This site poses the problem of covering two kinds of surface at once: helices rich in aliphatic and aromatic side chains, and a loop that mixes a leucine with polar and charged groups. The target is an HD domain-containing protein from Eubacteriales, possibly one domain of it, and the binder is a 115-residue nanobody.

Target sequence: MDKLLDLTRDFDAAKAAFEAYLDEYDRADDKIHLKIVHTYGVVDASEDIARRMGLDEEDVQLAKVIGLLHDIGRFEQIRRFDSFEPGTM

Starting nanobody: EVQLVESGGGLVQAGESLRLSCAASGSTSDIIQFGWYRQPPGKQREGVAAILLFVLTNYAESVKGRFAISKANAKNTVYLQMNSLRPEDTAVYYCKVQTIYGEYWGQGTQVTVSS

Predicted complex (target, then binder):
Amino acid sequence: MDKLLDLTRDFDAAKAAFEAYLDEYDRADDKIHLKIVHTYGVVDASEDIARRMGLDEEDVQLAKVIGLLHDIGRFEQIRRFDSFEPGTM
Amino acid sequence: EVQLVESGGGLVQAGESLRLSCAASGSTSDIIQFGWYRQPPGKQREGVAAILLFVLTNYAESVKGRFAISKANAKNTVYLQMNSLRPEDTAVYYCKVQTIYGEYWGQGTQVTVSS
Repeated sequence: MDKLLDLTRDFDAAKAAFEAYLDEYDRADDKIHLKIVHTYGVVDASEDIARRMGLDEEDVQLAKVIGLLHDIGRFEQIRRFDSFEPGTM
Repeated sequence: EVQLVESGGGLVQAGESLRLSCAASGSTSDIIQFGWYRQPPGKQREGVAAILLFVLTNYAESVKGRFAISKANAKNTVYLQMNSLRPEDTAVYYCKVQTIYGEYWGQGTQVTVSS
């Protein structure tokens, strides 16, 4: 019932929230697209490291969520930067 | 270690609003998520709202559109704005903080909504 609320221990729920968050952004923008690709690359690396460390499944989920969200502020930064550029109007 | 201070609970009438606050202190640089949980009388503790890295929010279906979790101006502090309160929102409300090393809970604050 409450699994979608605990975003740190449920990567699938955290991913769903992250993807909904991204709906506000233009995924076809090159910088946004690149950041998304990098984000999921970090998720995969974080999972691999956590499993090599022998962490249990809950901590593997946590490592993946940290990877998913480590650059979350960059999406708004990219959008805001484009908004302030006079030549991009 | 992280210490949590909750405040803002009380007795209100149905339809009114309350704002809960949770301030974290101590080793706060490792905080990943703030969450609000509640325990209604005679029931299991249940999730209400969460905010991950002060950016991503999620809500229990029963409170969507009525409750909002947000970052306060004060460092490592979140609010739970509770609007259109109903008697079934009566519970002890707990703040939870998740870090990469563990989780920490507040002592709870009582919210009572009379009809």

Nothing here is measured in a laboratory: structures are computed, and each effect is judged from the predicted interface. Numbering is sequential along each chain, not an antibody scheme. Mutations are always in the binder, and each mutant is built on and compared with the incumbent, the best design so far.

## Mutant 1: V55H and Q98E

With V55H in CDR2 and Q98E in CDR3, predicted affinity is lower. In the starting design V55 rests against target Y21, and Q98 against target T8. The mutant cannot be placed reliably, so either the more polar histidine or the new negative charge could be responsible. The starting design stays.

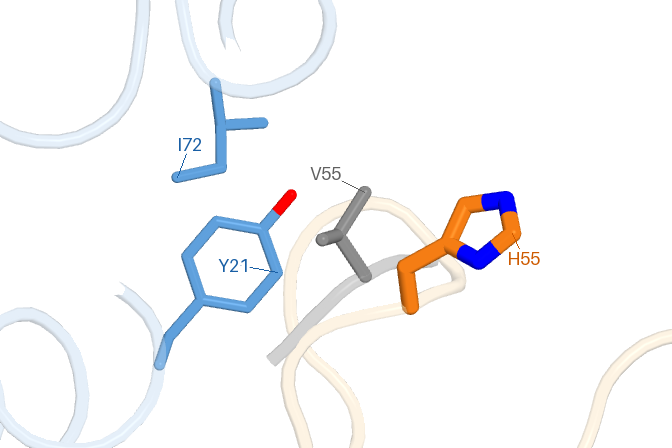
V55H near target Y21 and I72, overlaid on the earlier pose, with the old side chain gray, the new one orange and target residues blue. Throughout, dashed lines are the polar contacts of just the one model drawn; the text goes by what most predictions agree on, which may be fewer bonds.

## Mutant 2: Q98S and I100F

The CDR3 pair Q98S and I100F is predicted to be tolerated, without gain. Serine shortens the side chain beside target T8, and phenylalanine enlarges the one against target I66. The pose is too uncertain to show their contacts, and neither is kept.

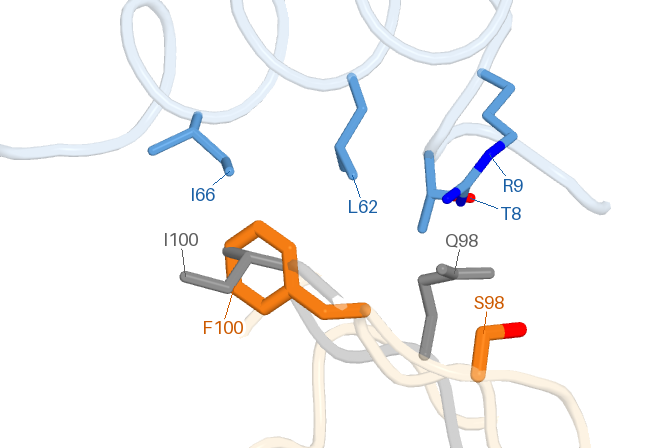
Q98S and I100F with target T8, R9, L62 and I66.

## Mutant 3: I100L

I100L, in CDR3, scores about level with the incumbent. Leucine retains the size and hydrophobicity of the isoleucine that meets target I66, which may explain the indifference, although the mutant's pose is unresolved. I100 stays.

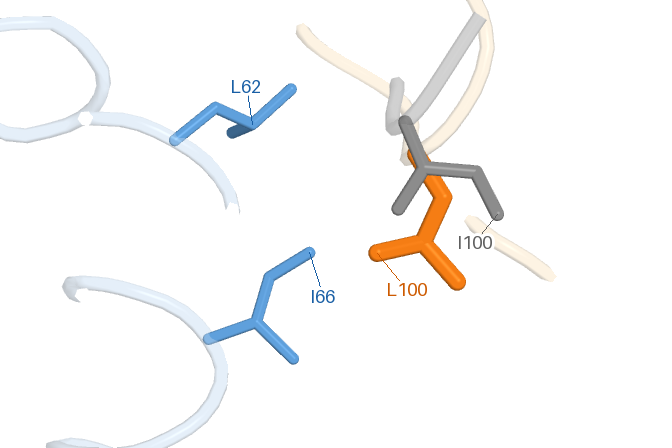
I100L overlaid on the earlier pose, near target L62 and I66.

## Mutant 4: L53G and V55A

When CDR2 receives L53G and V55A, the modelled interaction gets stronger. L53 lies against target L69 and I72, whereas G53 only grazes L69; A55 preserves the contact with target Y21. Binder F54 now reaches target I72 and G73, suggesting that less bulk lets the loop settle differently against the helices. The pair becomes part of the incumbent.

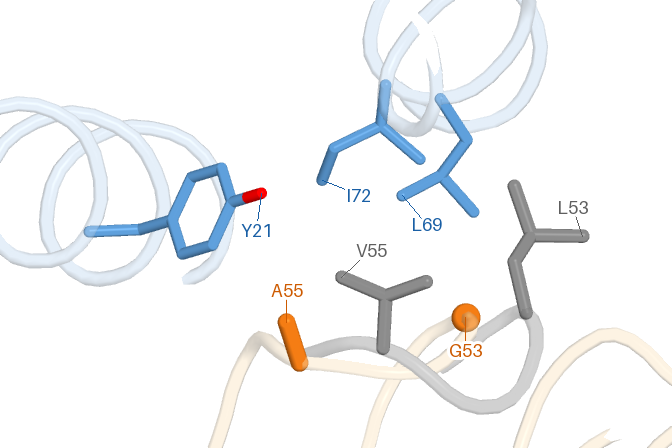
L53G and V55A with target Y21, L69 and I72.

## Mutant 5: Q98N

Q98N, in CDR3, is predicted to be advantageous. The shorter amide still touches target T8, and the changes appear elsewhere. Binder Q33 exchanges its hydrogen bond to target D6 for one to the backbone of L5, framework Y37 bonds to the backbone of target D2, and binder L52 gains target A14. A small reseating of the binder seems the likely cause, and N98 is carried forward.

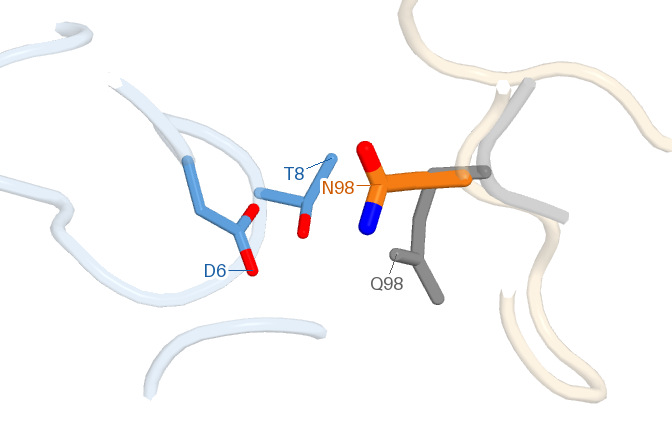
Q98N with target D6 and T8.

## Mutant 6: G53E and I100F

Combining G53E in CDR2 with I100F in CDR3 makes predicted affinity much lower. G53 sits at the edge of target L69, and I100 now only brushes target L62 and I66. No dependable pose emerges. Since I100F was tolerated in an earlier pairing, suspicion falls on the carboxylate beside a hydrophobic surface, but both are dropped.

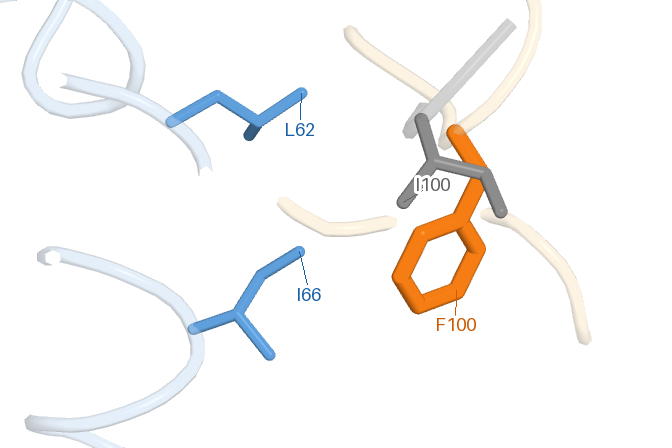
I100F with target L62 and I66.

## Mutant 7: I32L and N58A

The mutant carrying I32L in CDR1 and N58A in CDR2 scores above the incumbent. L32 remains against target T8, while A58 keeps target L7 but gives up L5. Binder N98 gains a hydrogen bond to target D6, and binder Y37 loses hold of target D2. Leucine's different branching or the removal of an amide beside nonpolar side chains could account for the gain. Both are retained.

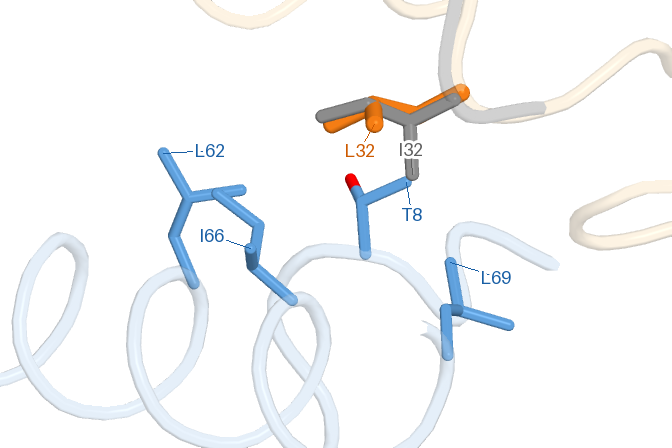
I32L with target T8, L62, I66 and L69.

## Mutant 8: L52F and I100P

L52F in CDR2 with I100P in CDR3 is predicted to be severely damaging. L52 nestles among target L7, A14, V65 and L69, while I100 lightly touches target R9, L62 and I66. A rigid ring may crowd the first site, and proline may distort CDR3, but the mutant has no trustworthy pose to confirm either. Neither is adopted.

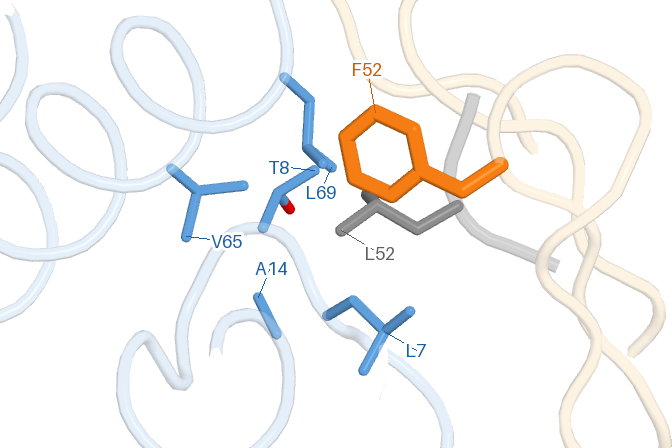
L52F with target L7, T8, A14, V65 and L69.

## Mutant 9: L32N

With L32N alone, in CDR1, the modelled interaction gets far weaker. Leucine sits firmly against target T8, whereas asparagine merely skims T8 and L62. As the two are similar in size, the inference is that this position needs a nonpolar surface. L32 stays.

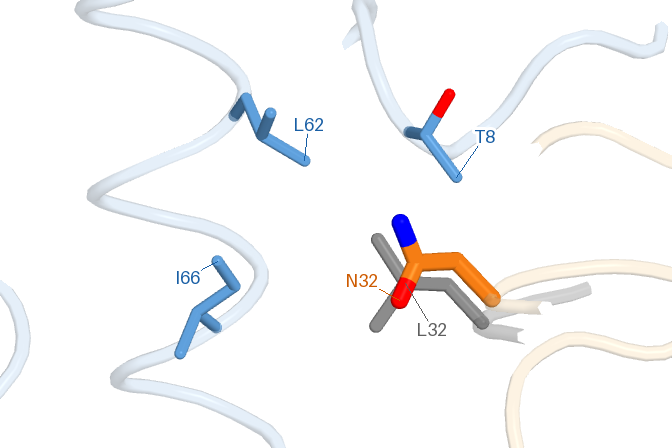
L32N with target T8, L62 and I66.

## Mutant 10: L56I and T57A

The adjacent CDR2 mutations L56I and T57A score below the incumbent and are set aside. I56 meets the same target residues as leucine (A17, F18, Y21 and I72), and position 57 stays marginal to A17. Binder A58, however, loses target L7. Branching closer to the backbone at 56, or losing the threonine at 57, may shift the loop.

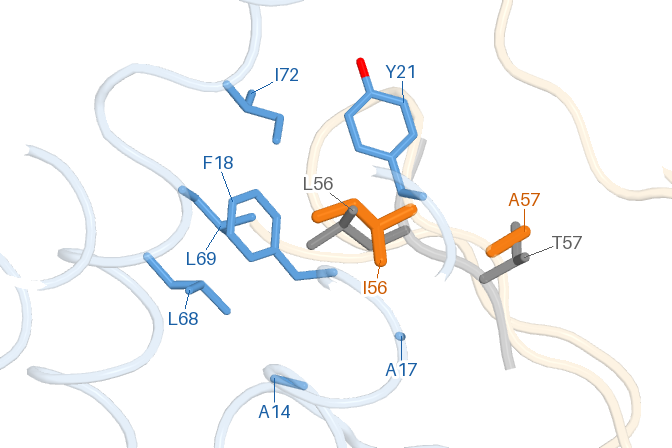
L56I and T57A with target A17, F18, Y21 and I72.

## Mutant 11: G53S and A58Y

For G53S with A58Y, both in CDR2, predicted affinity is lower. S53 engages target L69 more fully than glycine does, and Y58 adds target L4 to the contact with L7. These added contacts do not explain the decline, though glycine's backbone freedom may matter. G53 and A58 remain.

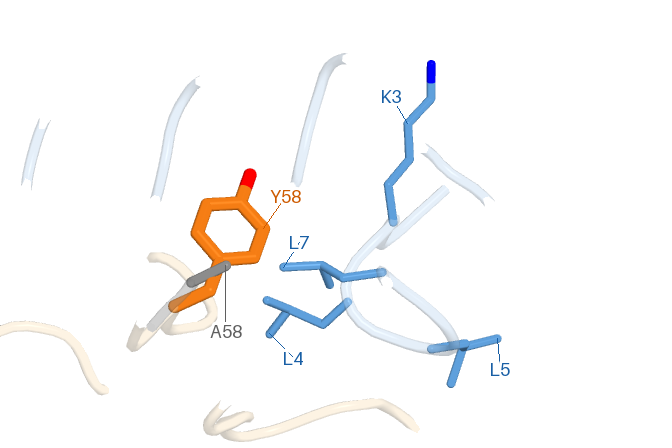
A58Y with target K3, L4, L5 and L7.

## Mutant 12: L32N and L56I

Together, L32N in CDR1 and L56I in CDR2 score far below the incumbent. N32 trades firm contact with target T8 for glancing ones with T8, L62, I66 and L69, while I56 keeps leucine's partners. Binder Q33 gains side contact with target L7, and binder A58 loses it, as in the previous L56I mutant. L32N alone suffices for a large drop, so little can be inferred about I56. The pair is discarded.

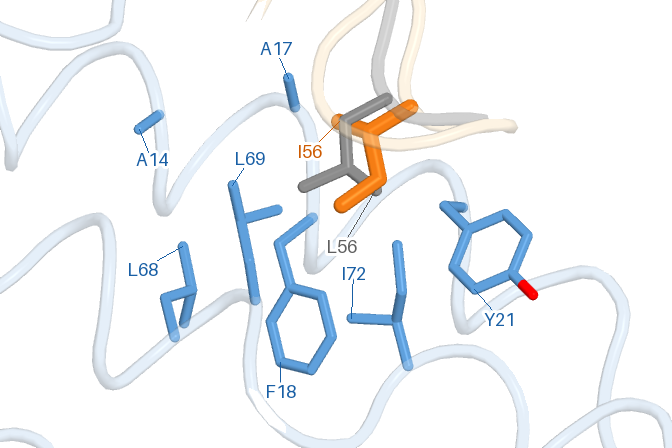
L56I with target A17, F18, Y21 and I72.

## Mutant 13: L32F and Q33L

Introducing L32F and Q33L into CDR1 is predicted to be highly damaging. Both original residues touch target T8, and Q33 hydrogen-bonds to the backbone of target L5 and L7. A leucine side chain cannot make those bonds, and phenylalanine may be too bulky at 32. The mutant's placement is uncertain, and the incumbent stands.

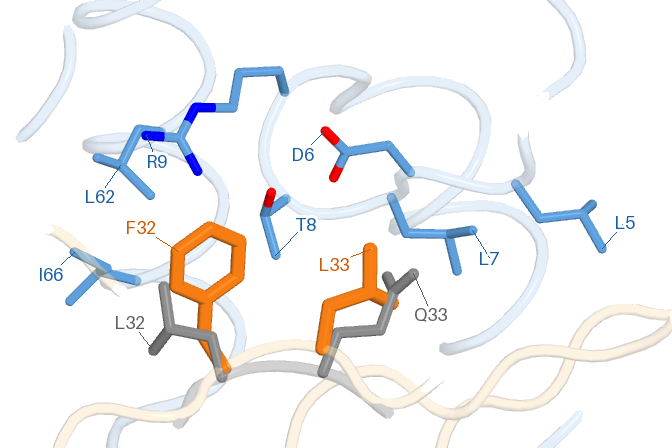
L32F and Q33L overlaid on the earlier pose, near target L5, D6, L7 and T8.

## Mutant 14: E103S

E103S, in CDR3, leaves predicted affinity essentially unchanged. Neither glutamate nor serine makes a persistent contact with the target, so the charge here probably matters little. E103 is kept.

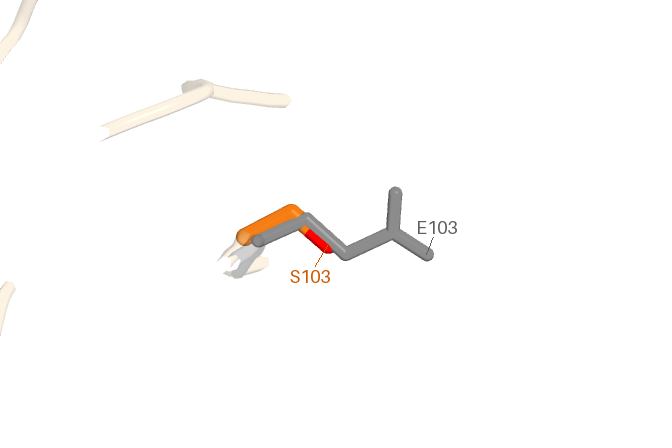
E103S, with no target residue close enough to be drawn.

## Mutant 15: L32Q

The CDR1 mutation L32Q makes the modelled interaction much weaker. Glutamine loosens the contact with target T8 and only brushes L62. Binder L52 also loses target A14, and binder N98 its hydrogen bond to target D6. A longer amide thus fails as asparagine does, suggesting that the retained L32 helps seat the other loops.

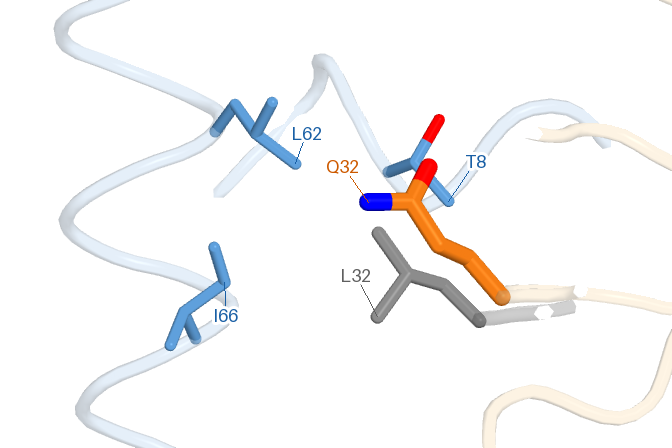
L32Q with target T8, L62 and I66.

## Mutant 16: A50M and I100V

With A50M in CDR2 and I100V in CDR3, predicted affinity is far lower. M50 presses against target L5 and L7, which alanine scarcely reaches, and binder A58 loses L7. V100 replaces light contacts with target R9, L62 and I66 by a backbone hydrogen bond to R9. Methionine may wedge the partners apart, but its effect is not isolated. Neither mutation is kept.

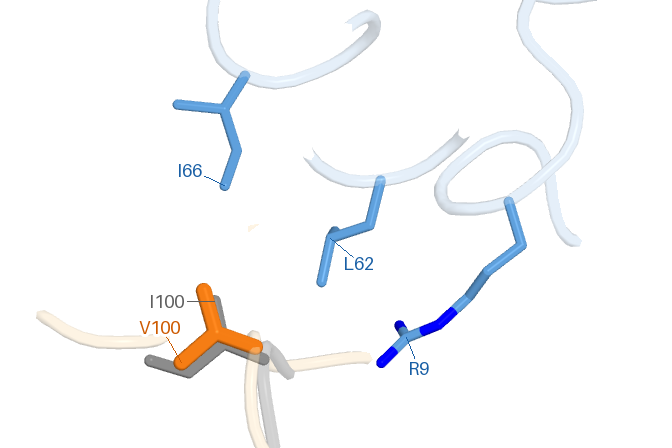
I100V with target R9, L62 and I66.

## Mutant 17: A55Y and T99V

A55Y in CDR2 with T99V in CDR3 is predicted to be advantageous. Alanine touches only target Y21, whereas tyrosine also covers I72 and G73, taking them over from binder F54. V99 lacks the backbone hydrogen bond that T99 makes to target R9, which is now bonded by the backbone of binder I100. An aromatic ring plausibly suits this helical surface, though the credit cannot be divided. Both enter the incumbent.

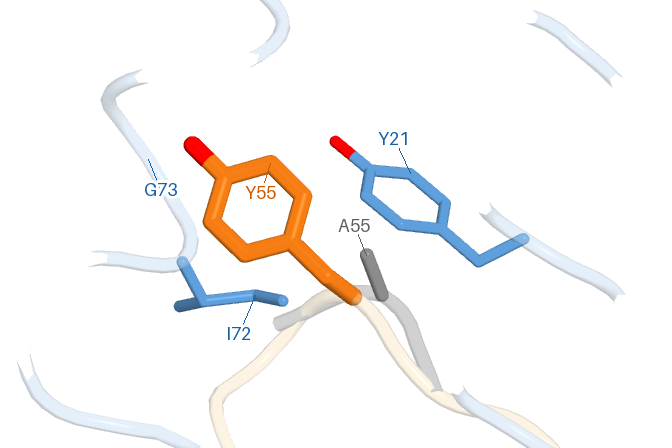
A55Y with target Y21, I72 and G73.

## Mutant 18: Y101K

Y101K, in CDR3, is predicted to be neutral. Tyrosine only skirts target R9 and D59, and lysine forms no lasting contact, even with the acidic D59. The position appears peripheral, and Y101 stays.

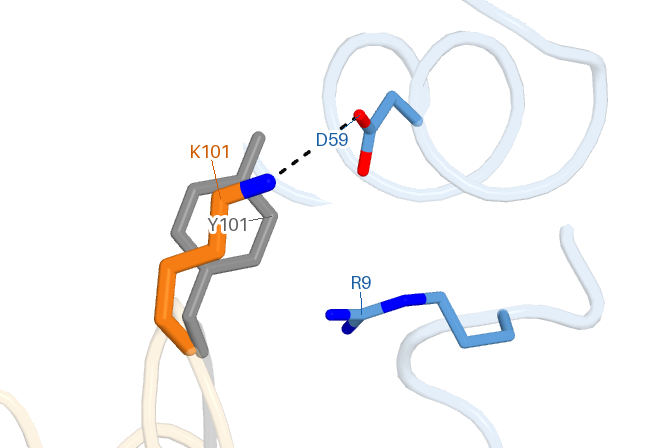
Y101K with target R9 and D59.

## What the predictions favor

The best design is mutant 17, which differs from the start by I32L, L53G, V55Y, N58A, Q98N and T99V. It scores far above the starting nanobody, with a confidently predicted interface.

Final sequence: EVQLVESGGGLVQAGESLRLSCAASGSTSDILQFGWYRQPPGKQREGVAAILGFYLTAYAESVKGRFAISKANAKNTVYLQMNSLRPEDTAVYYCKVNVIYGEYWGQGTQVTVSS

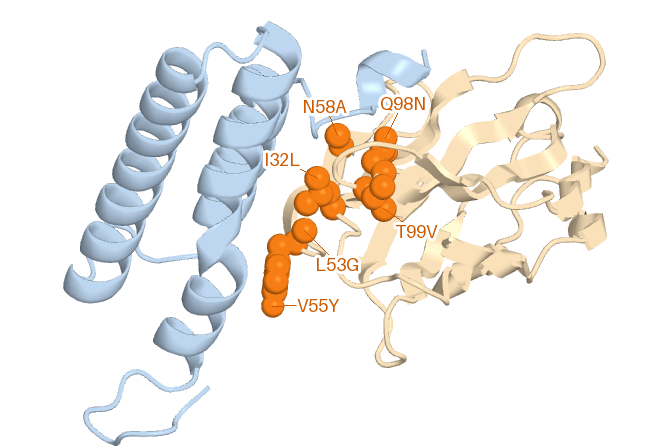
The final complex, with the target pale blue, the binder pale orange and side chains that differ from the start as orange spheres.

On the target's helices, the predictions favor hydrophobic cover from CDR2. Binder L52 fits among target L7, A14, V65 and L69; L56 spans A17, F18, Y21, L69 and I72; and Y55 lies over Y21, I72 and G73. Small residues accompany them, with glycine at 53 and alanine at 50 and 58.

Along the target's loop, the predictions favor an aliphatic L32 against T8, a Q33 amide that bonds to the backbone of L5 and L7, the short amide of asparagine at 98, and a CDR3 backbone bond to R9. Positions 101 and 103 appear permissive.

The clearest thing to avoid is a polar amide at binder position 32. On weaker evidence from paired mutations, the predictions also disfavor charge at 53, extra bulk at 50, 52 or 58, isoleucine at 56, proline at 100 and loss of the amide at 33.